# A nanobody against a helical face of a Pseudoalteromonas STAS protein

The binder covers a mostly helical surface on a STAS domain-containing protein from Pseudoalteromonas. Two helical stretches and their adjoining loops present a mix of aromatic, aliphatic and polar side chains. The binder is a nanobody, a single antibody domain with three variable loops (CDR1, CDR2 and CDR3) on a supporting framework. All structures and outcomes here come from computation, and none has been measured.

Target sequence: MSECFKFPAELTIYEVQDVHTELIAFLAGKTEVALDLSLVEELDSAGIQLAIWLVNYCRNTGVQIGTLALSDLLTARLSLLNVALTDPTTSEP

Starting nanobody: QLQLVESGGGLVQAGGSMRLSCAASRNSDLSYMGWHRQAPGKQRELVAKIVLGRIGYADSVKGRFTISRDNTKNTVYLQMNSLKVEDTAVYYCAADSSSEFQFYWGQGTQVTVSS

Predicted structure:
């Protein structure tokens, strides 16, 4: 079964660089992962940019998002992006 | 802005070898570099990648293709041996910039393998 990456409660300009570094390492060598953003309670424009990057990165590098858990805050804030994060999809590599 | 320029493509006989190069305009923040290909009428597929020093290959090319990276020249290579007609495709260089959170594609280079 897929390994799971758990996001911190704060996903803002103060966290995104460290989270990005951890995500790159986590995603390396995997074809399917689970993403747990259910604890995210604070989000800014940098966090949104990270989320957009993540979906594109997985699509382009052949990593499927098999399970995706979102907090209520994140669901509300990603209405423009909800298609990219709400369901696992096969991405074009 | 990152620029990726592929070179080295062309016509080759089945069983032959070919080396593709991709020059990147910078190298210091590229966490992903890789090669993808798109055959006529097919979806673009991953061929080989380097992510934080880890190398991955598509099953269809494992043992025949080798990806490598020369950071002093900002270049990634794809050595293709034992080429098959099925390897005919446009080969695209790709990179991910960690400082920009942006994925970049080159313009592609045609590889044609004749029987």
């Amino acid at each position: 079964m897929s390994e799971c990456f758990k996001f911190p409660a704060e996903l803002t300009i103060y966290e995104v660089q460290d989270v990005h570094t951890e995500l790159i390492a986590f995603l390396a060598g995997k074809t399917e992962v689970a993403l747990d953003l259910s604890l995210v309670e604070e989000l800014d424009s940098a966090g949104i940019q990270l989320a957009i990057w993540l979906v594109n990165y997985c699509r382009n590098t052949g990593v499927q998002i098999g399970t995706l858990a979102l907090s209520d805050l994140l669901t509300a804030r990603l209405s423009l992006l909800n298609v990219a994060l709400t369901d696992p999809t096969t991405s074009e590599p | 802005q990152l620029q990726l320029v592929e070179s080295g493509g062309g016509l080759v006989q089945a069983g032959g070898s070919m080396r593709l190069s991709c020059a990147a305009s910078r190298n210091s923040d590229l966490s992903y570099m890789g090669w993808h290909r798109q055959a006529p009428g097919k979806q673009r597929e991953l061929v080989a990648k380097i992510v934080l020093g880890r190398i991955g290959y598509a099953d269809s090319v494992k043992g025949r293709f080798t990806i490598s990276r020369d950071n002093t020249k900002n270049t990634v290579y794809l050595q293709m041996n034992s080429l098959k007609v099925e390897d005919t495709a446009v080969y695209y260089c790709a990179a991910d910039s960690s400082s920009e959170f942006q994925f970049y594609w080159g313009q592609g280079t045609q590889v044609t393998v004749s029987s």

Residues are numbered sequentially along each chain, not by an antibody scheme. Each variant is made from the best design so far, called the current lead, and is compared with it.

## CDR3 and CDR1 against the helices

Q: The binder's Asp96, in CDR3, hydrogen-bonds to target Trp53 and lies against both that ring and Tyr57. What does the mutation D96Y do?

A: Predicted affinity rises, and this variant becomes the current lead. Tyr96 keeps the old contacts, adds a hydrogen bond to target His20 and reaches Ile24. Its ring probably suits these largely nonpolar neighbors, while its hydroxyl can still serve polar partners.

Elsewhere, binder Leu46 meets target Gly62, and binder Lys49 hydrogen-bonds to the backbone of target Lys30. The binder's Ser31, Tyr32 and Phe101 lose touch with target Ile24, Tyr57 and Leu50, respectively.

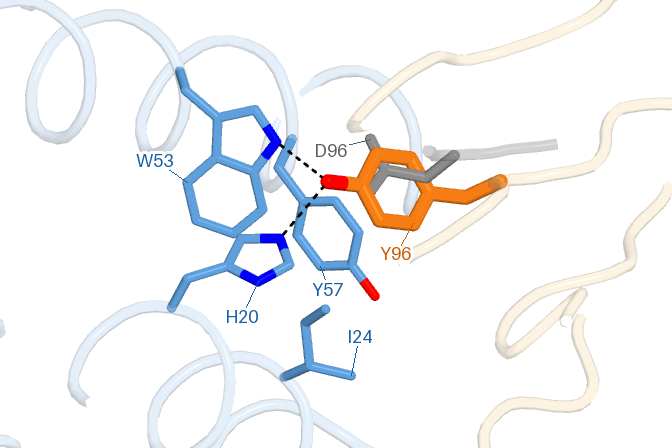
D96Y, with the old side chain in gray, the new one in orange, and target His20, Ile24, Trp53 and Tyr57 in blue. In every panel, a dashed line is a polar contact in that particular model; some don't hold up in repeat predictions, and the text doesn't count them.

Q: In CDR1, binder Tyr32 now rests against target Thr61. How does Y32N fare?

A: Predicted affinity hardly moves, so Tyr32 stays. Asn32 trades the Thr61 contact for a hydrogen bond to target Tyr57, and binder Leu46 leaves target Gly62. The gain and losses may roughly cancel.

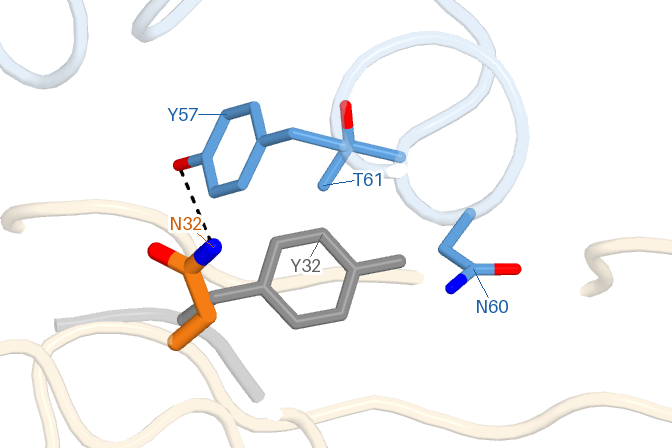
Y32N beside target Tyr57, Asn60 and Thr61.

Q: Phe103, in the binder's CDR3, sits against target Tyr57, Asn60 and Thr61. What follows from F103W?

A: This variant is a far poorer predicted binder and is set aside. It cannot be placed reliably on the target, so its contacts are unknown. The bulkier indole may not fit where the phenyl ring sits.

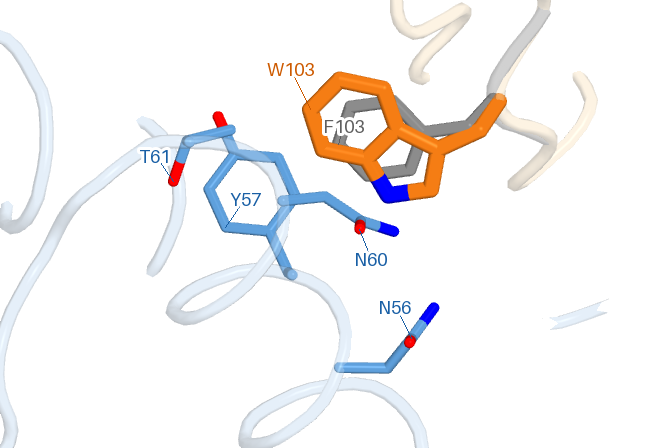
F103W superimposed on the earlier design's pose, near target Asn56, Tyr57, Asn60 and Thr61.

Q: What if F103E puts a carboxylate in place of that same ring beside target Tyr57, Asn60 and Thr61?

A: Predicted affinity falls sharply, again with no dependable binding arrangement, and Phe103 is kept. Glutamate would remove ring packing and risk burying a charge. Together, the two variants suggest that both size and nonpolar character matter here.

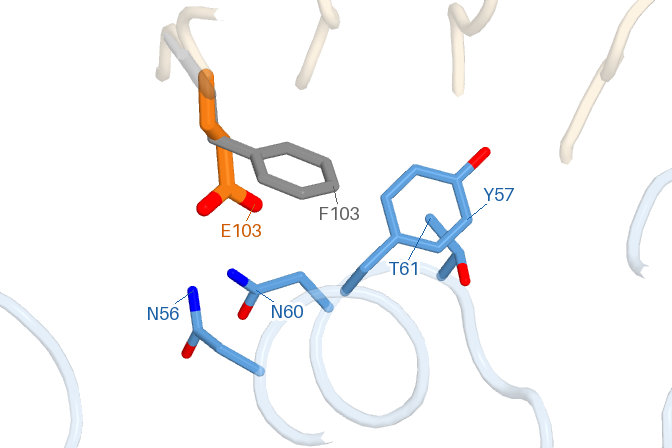
F103E overlaid on the earlier design's pose, with target Asn56, Tyr57, Asn60 and Thr61.

Q: In the current lead, Phe101 of CDR3 leans on target His20. What is the effect of F101W?

A: The modelled interface improves greatly, and F101W joins D96Y in the current lead. Trp101 still touches His20 and also reaches target Val16, Gln17, Leu50 and Trp53. The broader ring bridges both helices, probably filling space that phenylalanine leaves open.

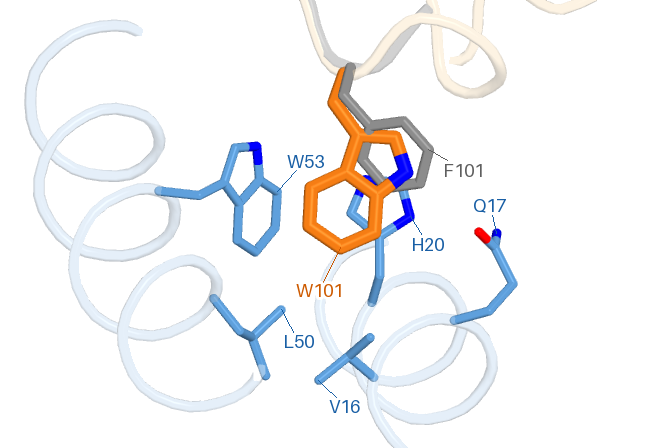
F101W among target Val16, Gln17, His20, Leu50 and Trp53.

## Around target Trp53, Tyr57 and Thr61

Q: Binder Tyr96 hydrogen-bonds to target His20 and Trp53 and nestles against Ile24, Trp53 and Tyr57. How does Y96W compare?

A: It is predicted to destabilize the complex severely and is dropped. No trustworthy placement emerges for the variant. Tryptophan lacks the hydroxyl and may be too wide for this site.

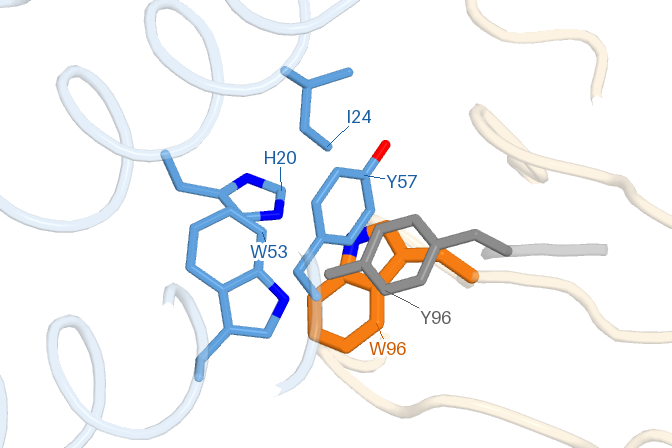
Y96W with target His20, Ile24, Trp53 and Tyr57.

Q: Y96E replaces the same tyrosine, lodged among target His20, Ile24, Trp53 and Tyr57, with a flexible acid. What happens?

A: The predicted effect is negative, and Tyr96 remains. Glu96 keeps a hydrogen bond to Trp53 and contact with Tyr57, but misses His20 and Ile24. Losing the link to that helix is a plausible cause.

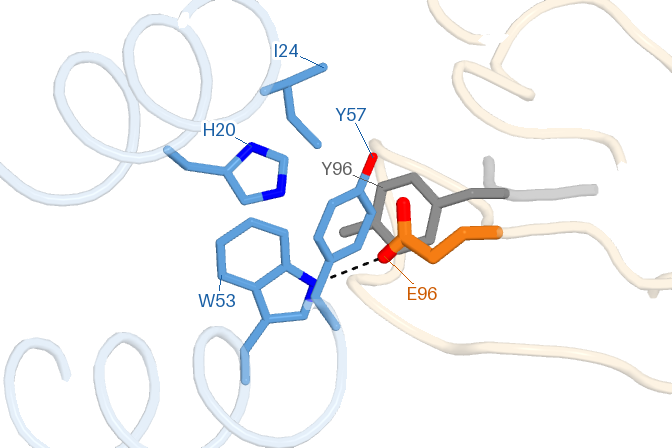
Y96E near target His20, Ile24, Trp53 and Tyr57.

Q: Binder Tyr32 touches target Thr61. What comes of removing its hydroxyl with Y32F?

A: The variant is a better predicted binder, so the current lead now carries Y32F too. Phe32 retains the Thr61 contact, and the binder's framework His36 settles against target Asn60. The hydroxyl had no hydrogen-bond partner on the target, so removing it may lower the cost of shedding water.

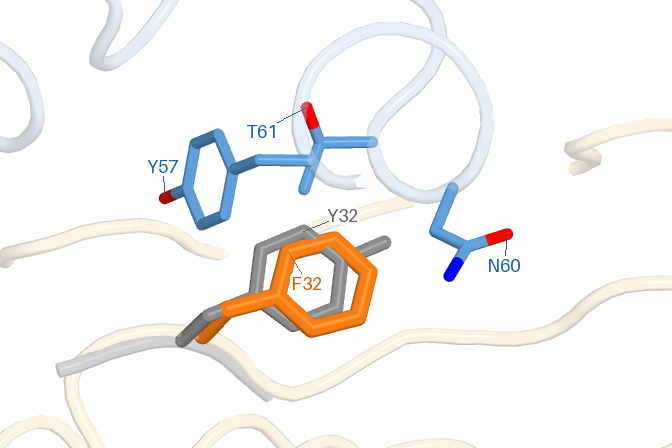
Y32F next to target Tyr57, Asn60 and Thr61.

Q: Y96R puts a long, positively charged side chain where binder Tyr96 meets target His20, Ile24, Trp53 and Tyr57. What is the result?

A: Predicted affinity falls steeply, and the mutation is discarded. The nanobody adopts a different pose, in which Arg96 forms a salt bridge with target Glu22. That ion pair apparently cannot replace the tyrosine's packing and hydrogen bonds.

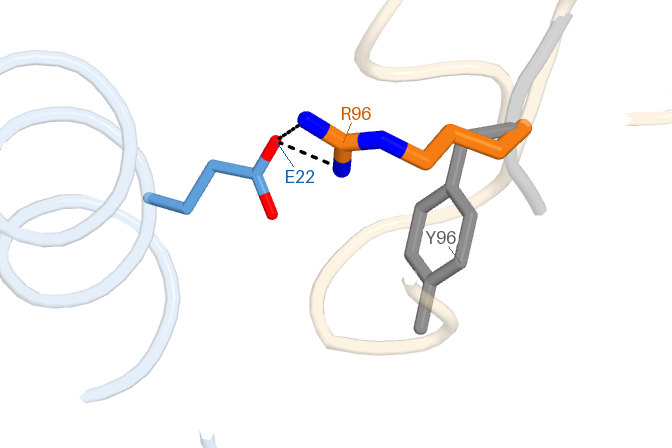
Y96R and target Glu22, with the previous binder superimposed on the new pose.

Q: Binder Phe32 lies against target Thr61. What does F32N do?

A: The modelled interface deteriorates badly, and Phe32 stays. Asn32 hydrogen-bonds to target Tyr57 but gives up Thr61, probably a poor exchange for nonpolar packing. Asparagine roughly matched tyrosine earlier, but it now competes with phenylalanine in a design that also has Trp101. The contacts alone do not explain the size of the drop.

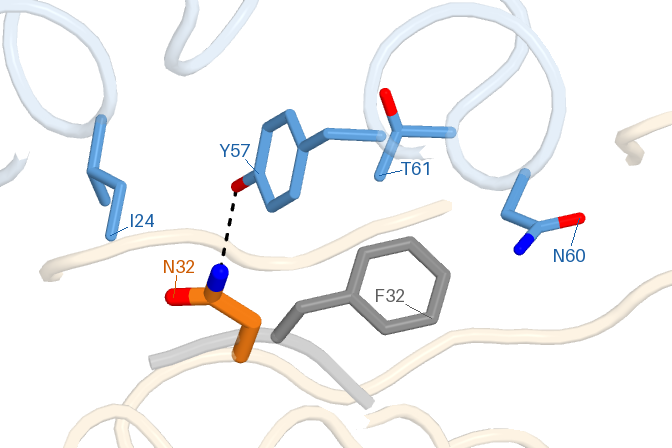
F32N with target Ile24, Tyr57, Asn60 and Thr61.

## The stretch from target His20 to Lys30

Q: Arg54, in the binder's CDR2, touches target Ala28 and Gly29, close to the like charge of Lys30. How does R54A turn out?

A: The predicted effect is about neutral, and the current lead keeps Arg54. Ala54 touches only Ala28. Relief from charge repulsion may offset the lost Gly29 contact, or the position may simply contribute little.

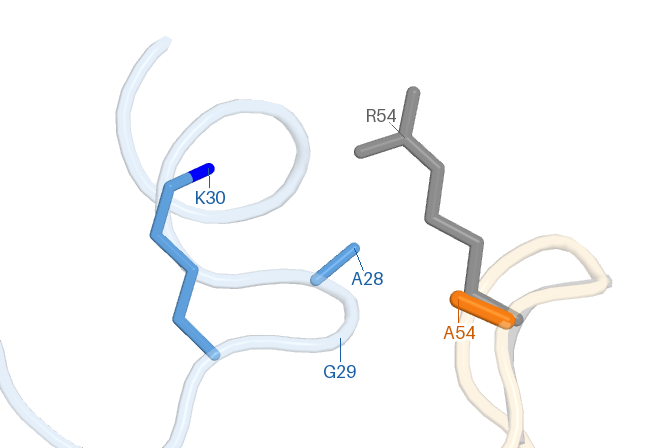
R54A beside target Ala28, Gly29 and Lys30.

Q: Binder Ser98, in CDR3, only grazes target His20 and Ile24. What changes with S98Q?

A: Predicted affinity is essentially unchanged, so the mutation is not carried forward. The longer Gln98 makes fuller contact with Ile24, but perhaps gains too little to repay the cost of restraining a flexible polar chain.

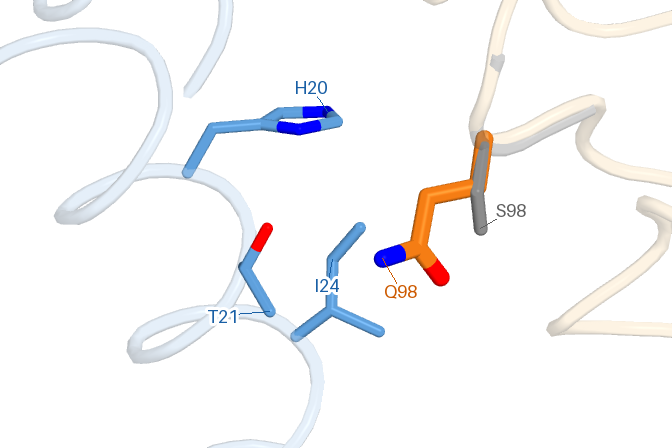
S98Q near target His20, Thr21 and Ile24.

## Binder positions 32 and 96

Q: F32L swaps the binder's ring on target Thr61 for a branched aliphatic group. How does the complex respond?

A: The mutation is predicted to destabilize it and is not adopted. Leu32 merely brushes target Tyr57 and Thr61, and binder His36 loses its packing against target Asn60. Being nonpolar seems insufficient without the ring's reach and flat shape.

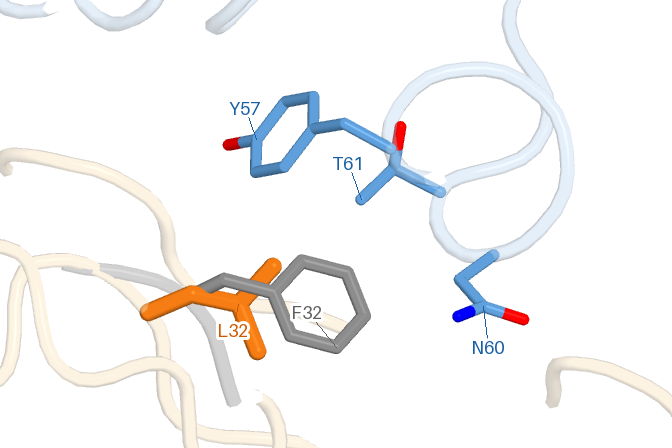
F32L alongside target Tyr57, Asn60 and Thr61.

Q: Binder Tyr96 still engages target His20, Ile24, Trp53 and Tyr57. What does Y96E do now that the current lead includes Phe32?

A: Predicted affinity falls, as before, and Tyr96 is retained. Glu96 again holds only the Trp53 hydrogen bond and the Tyr57 contact. Binder Ser31 picks up target Ile24 and binder Trp101 hydrogen-bonds to target His20, while binder Leu46 parts from target Thr61 and Gly62. The new contacts apparently do not make up for the missing ring.

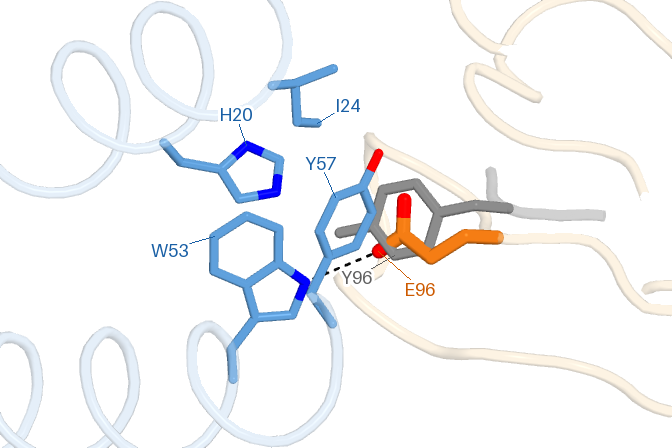
Y96E among target His20, Ile24, Trp53 and Tyr57.

Q: F32Q introduces an amide where binder Phe32 meets target Thr61. What is the outcome?

A: The predicted effect is strongly negative, so Phe32 stays. Gln32 hydrogen-bonds to target Tyr57 and Thr61, and binder Trp101 to target His20. However, binder His36 and Leu46 lose their packing against target Asn60 and Thr61, respectively. Hydrogen bonds at an interface often just replace bonds to water, so these probably fail to repay the lost packing.

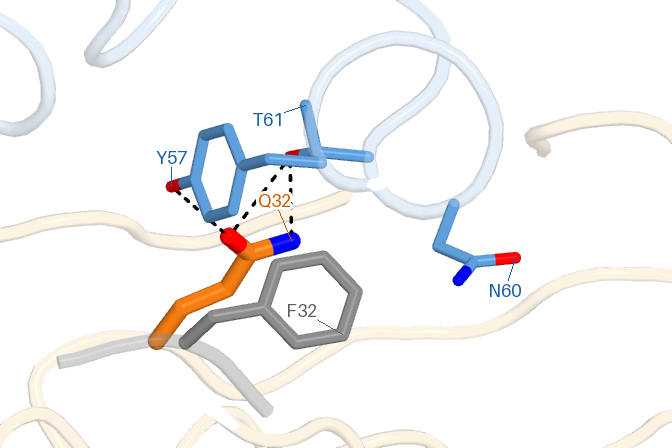
F32Q with target Tyr57, Asn60 and Thr61.

Q: Y96Q substitutes an uncharged amide for the binder tyrosine that spans target His20, Ile24, Trp53 and Tyr57. How does it fare?

A: It gives a much poorer predicted binder, and the current lead is unchanged. Gln96 hydrogen-bonds to Trp53 and lies against Trp53 and Tyr57, but loses His20 and Ile24, which likely contributes to the drop. Binder Trp101 gains target Gln49, while packing is lost between binder His36 and target Asn60, and between binder Leu46 and target Thr61 and Gly62. The contacts do not clearly explain why glutamine fares worse than glutamate.

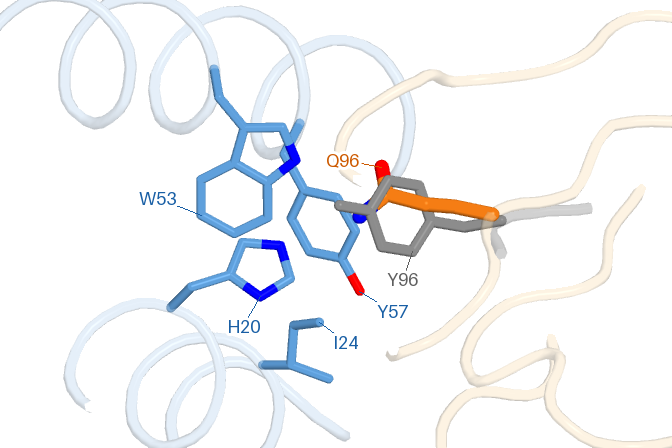
Y96Q beside target His20, Ile24, Trp53 and Tyr57.

## The whole interface

The best design overall carries Y32F, D96Y and F101W. It is a far better predicted binder than the starting nanobody, and its interface is modelled with confidence.

Final nanobody: QLQLVESGGGLVQAGGSMRLSCAASRNSDLSFMGWHRQAPGKQRELVAKIVLGRIGYADSVKGRFTISRDNTKNTVYLQMNSLKVEDTAVYYCAAYSSSEWQFYWGQGTQVTVSS

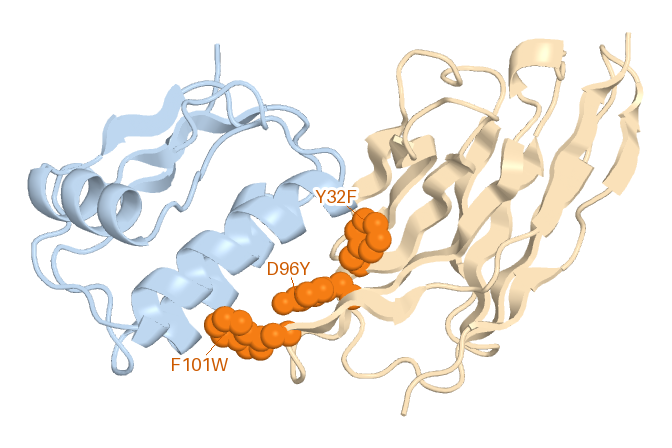
The final complex, with the target in pale blue, the binder in pale orange and side chains that differ from the start as orange spheres.

The predictions favor a binder that covers this face with aromatic side chains, each matched to its site. Position 96 does best with tyrosine, which packs against target Ile24, Trp53 and Tyr57 while hydrogen-bonding to His20 and Trp53. Position 101 favors tryptophan, broad enough to span both helices. Positions 32 and 103 favor phenylalanine, against target Thr61 and, for Phe103, Tyr57 and Asn60 as well.

Around these rings, binder His36, Leu46, Lys49 and Trp105 meet the target from Asn60 to Gly62, and binder Val51 and Leu52 cover the area near target Ala28. Their importance is untested. The mutations tried at binder positions 54 and 98 make little predicted difference.

The predictions argue against tryptophan at binder positions 96 and 103, and against replacing Phe32 with leucine or an amide, Tyr96 with a charged residue or glutamine, or Phe103 with glutamate. They favor keeping a well-fitted ring, even when its replacement offers a new hydrogen bond or salt bridge.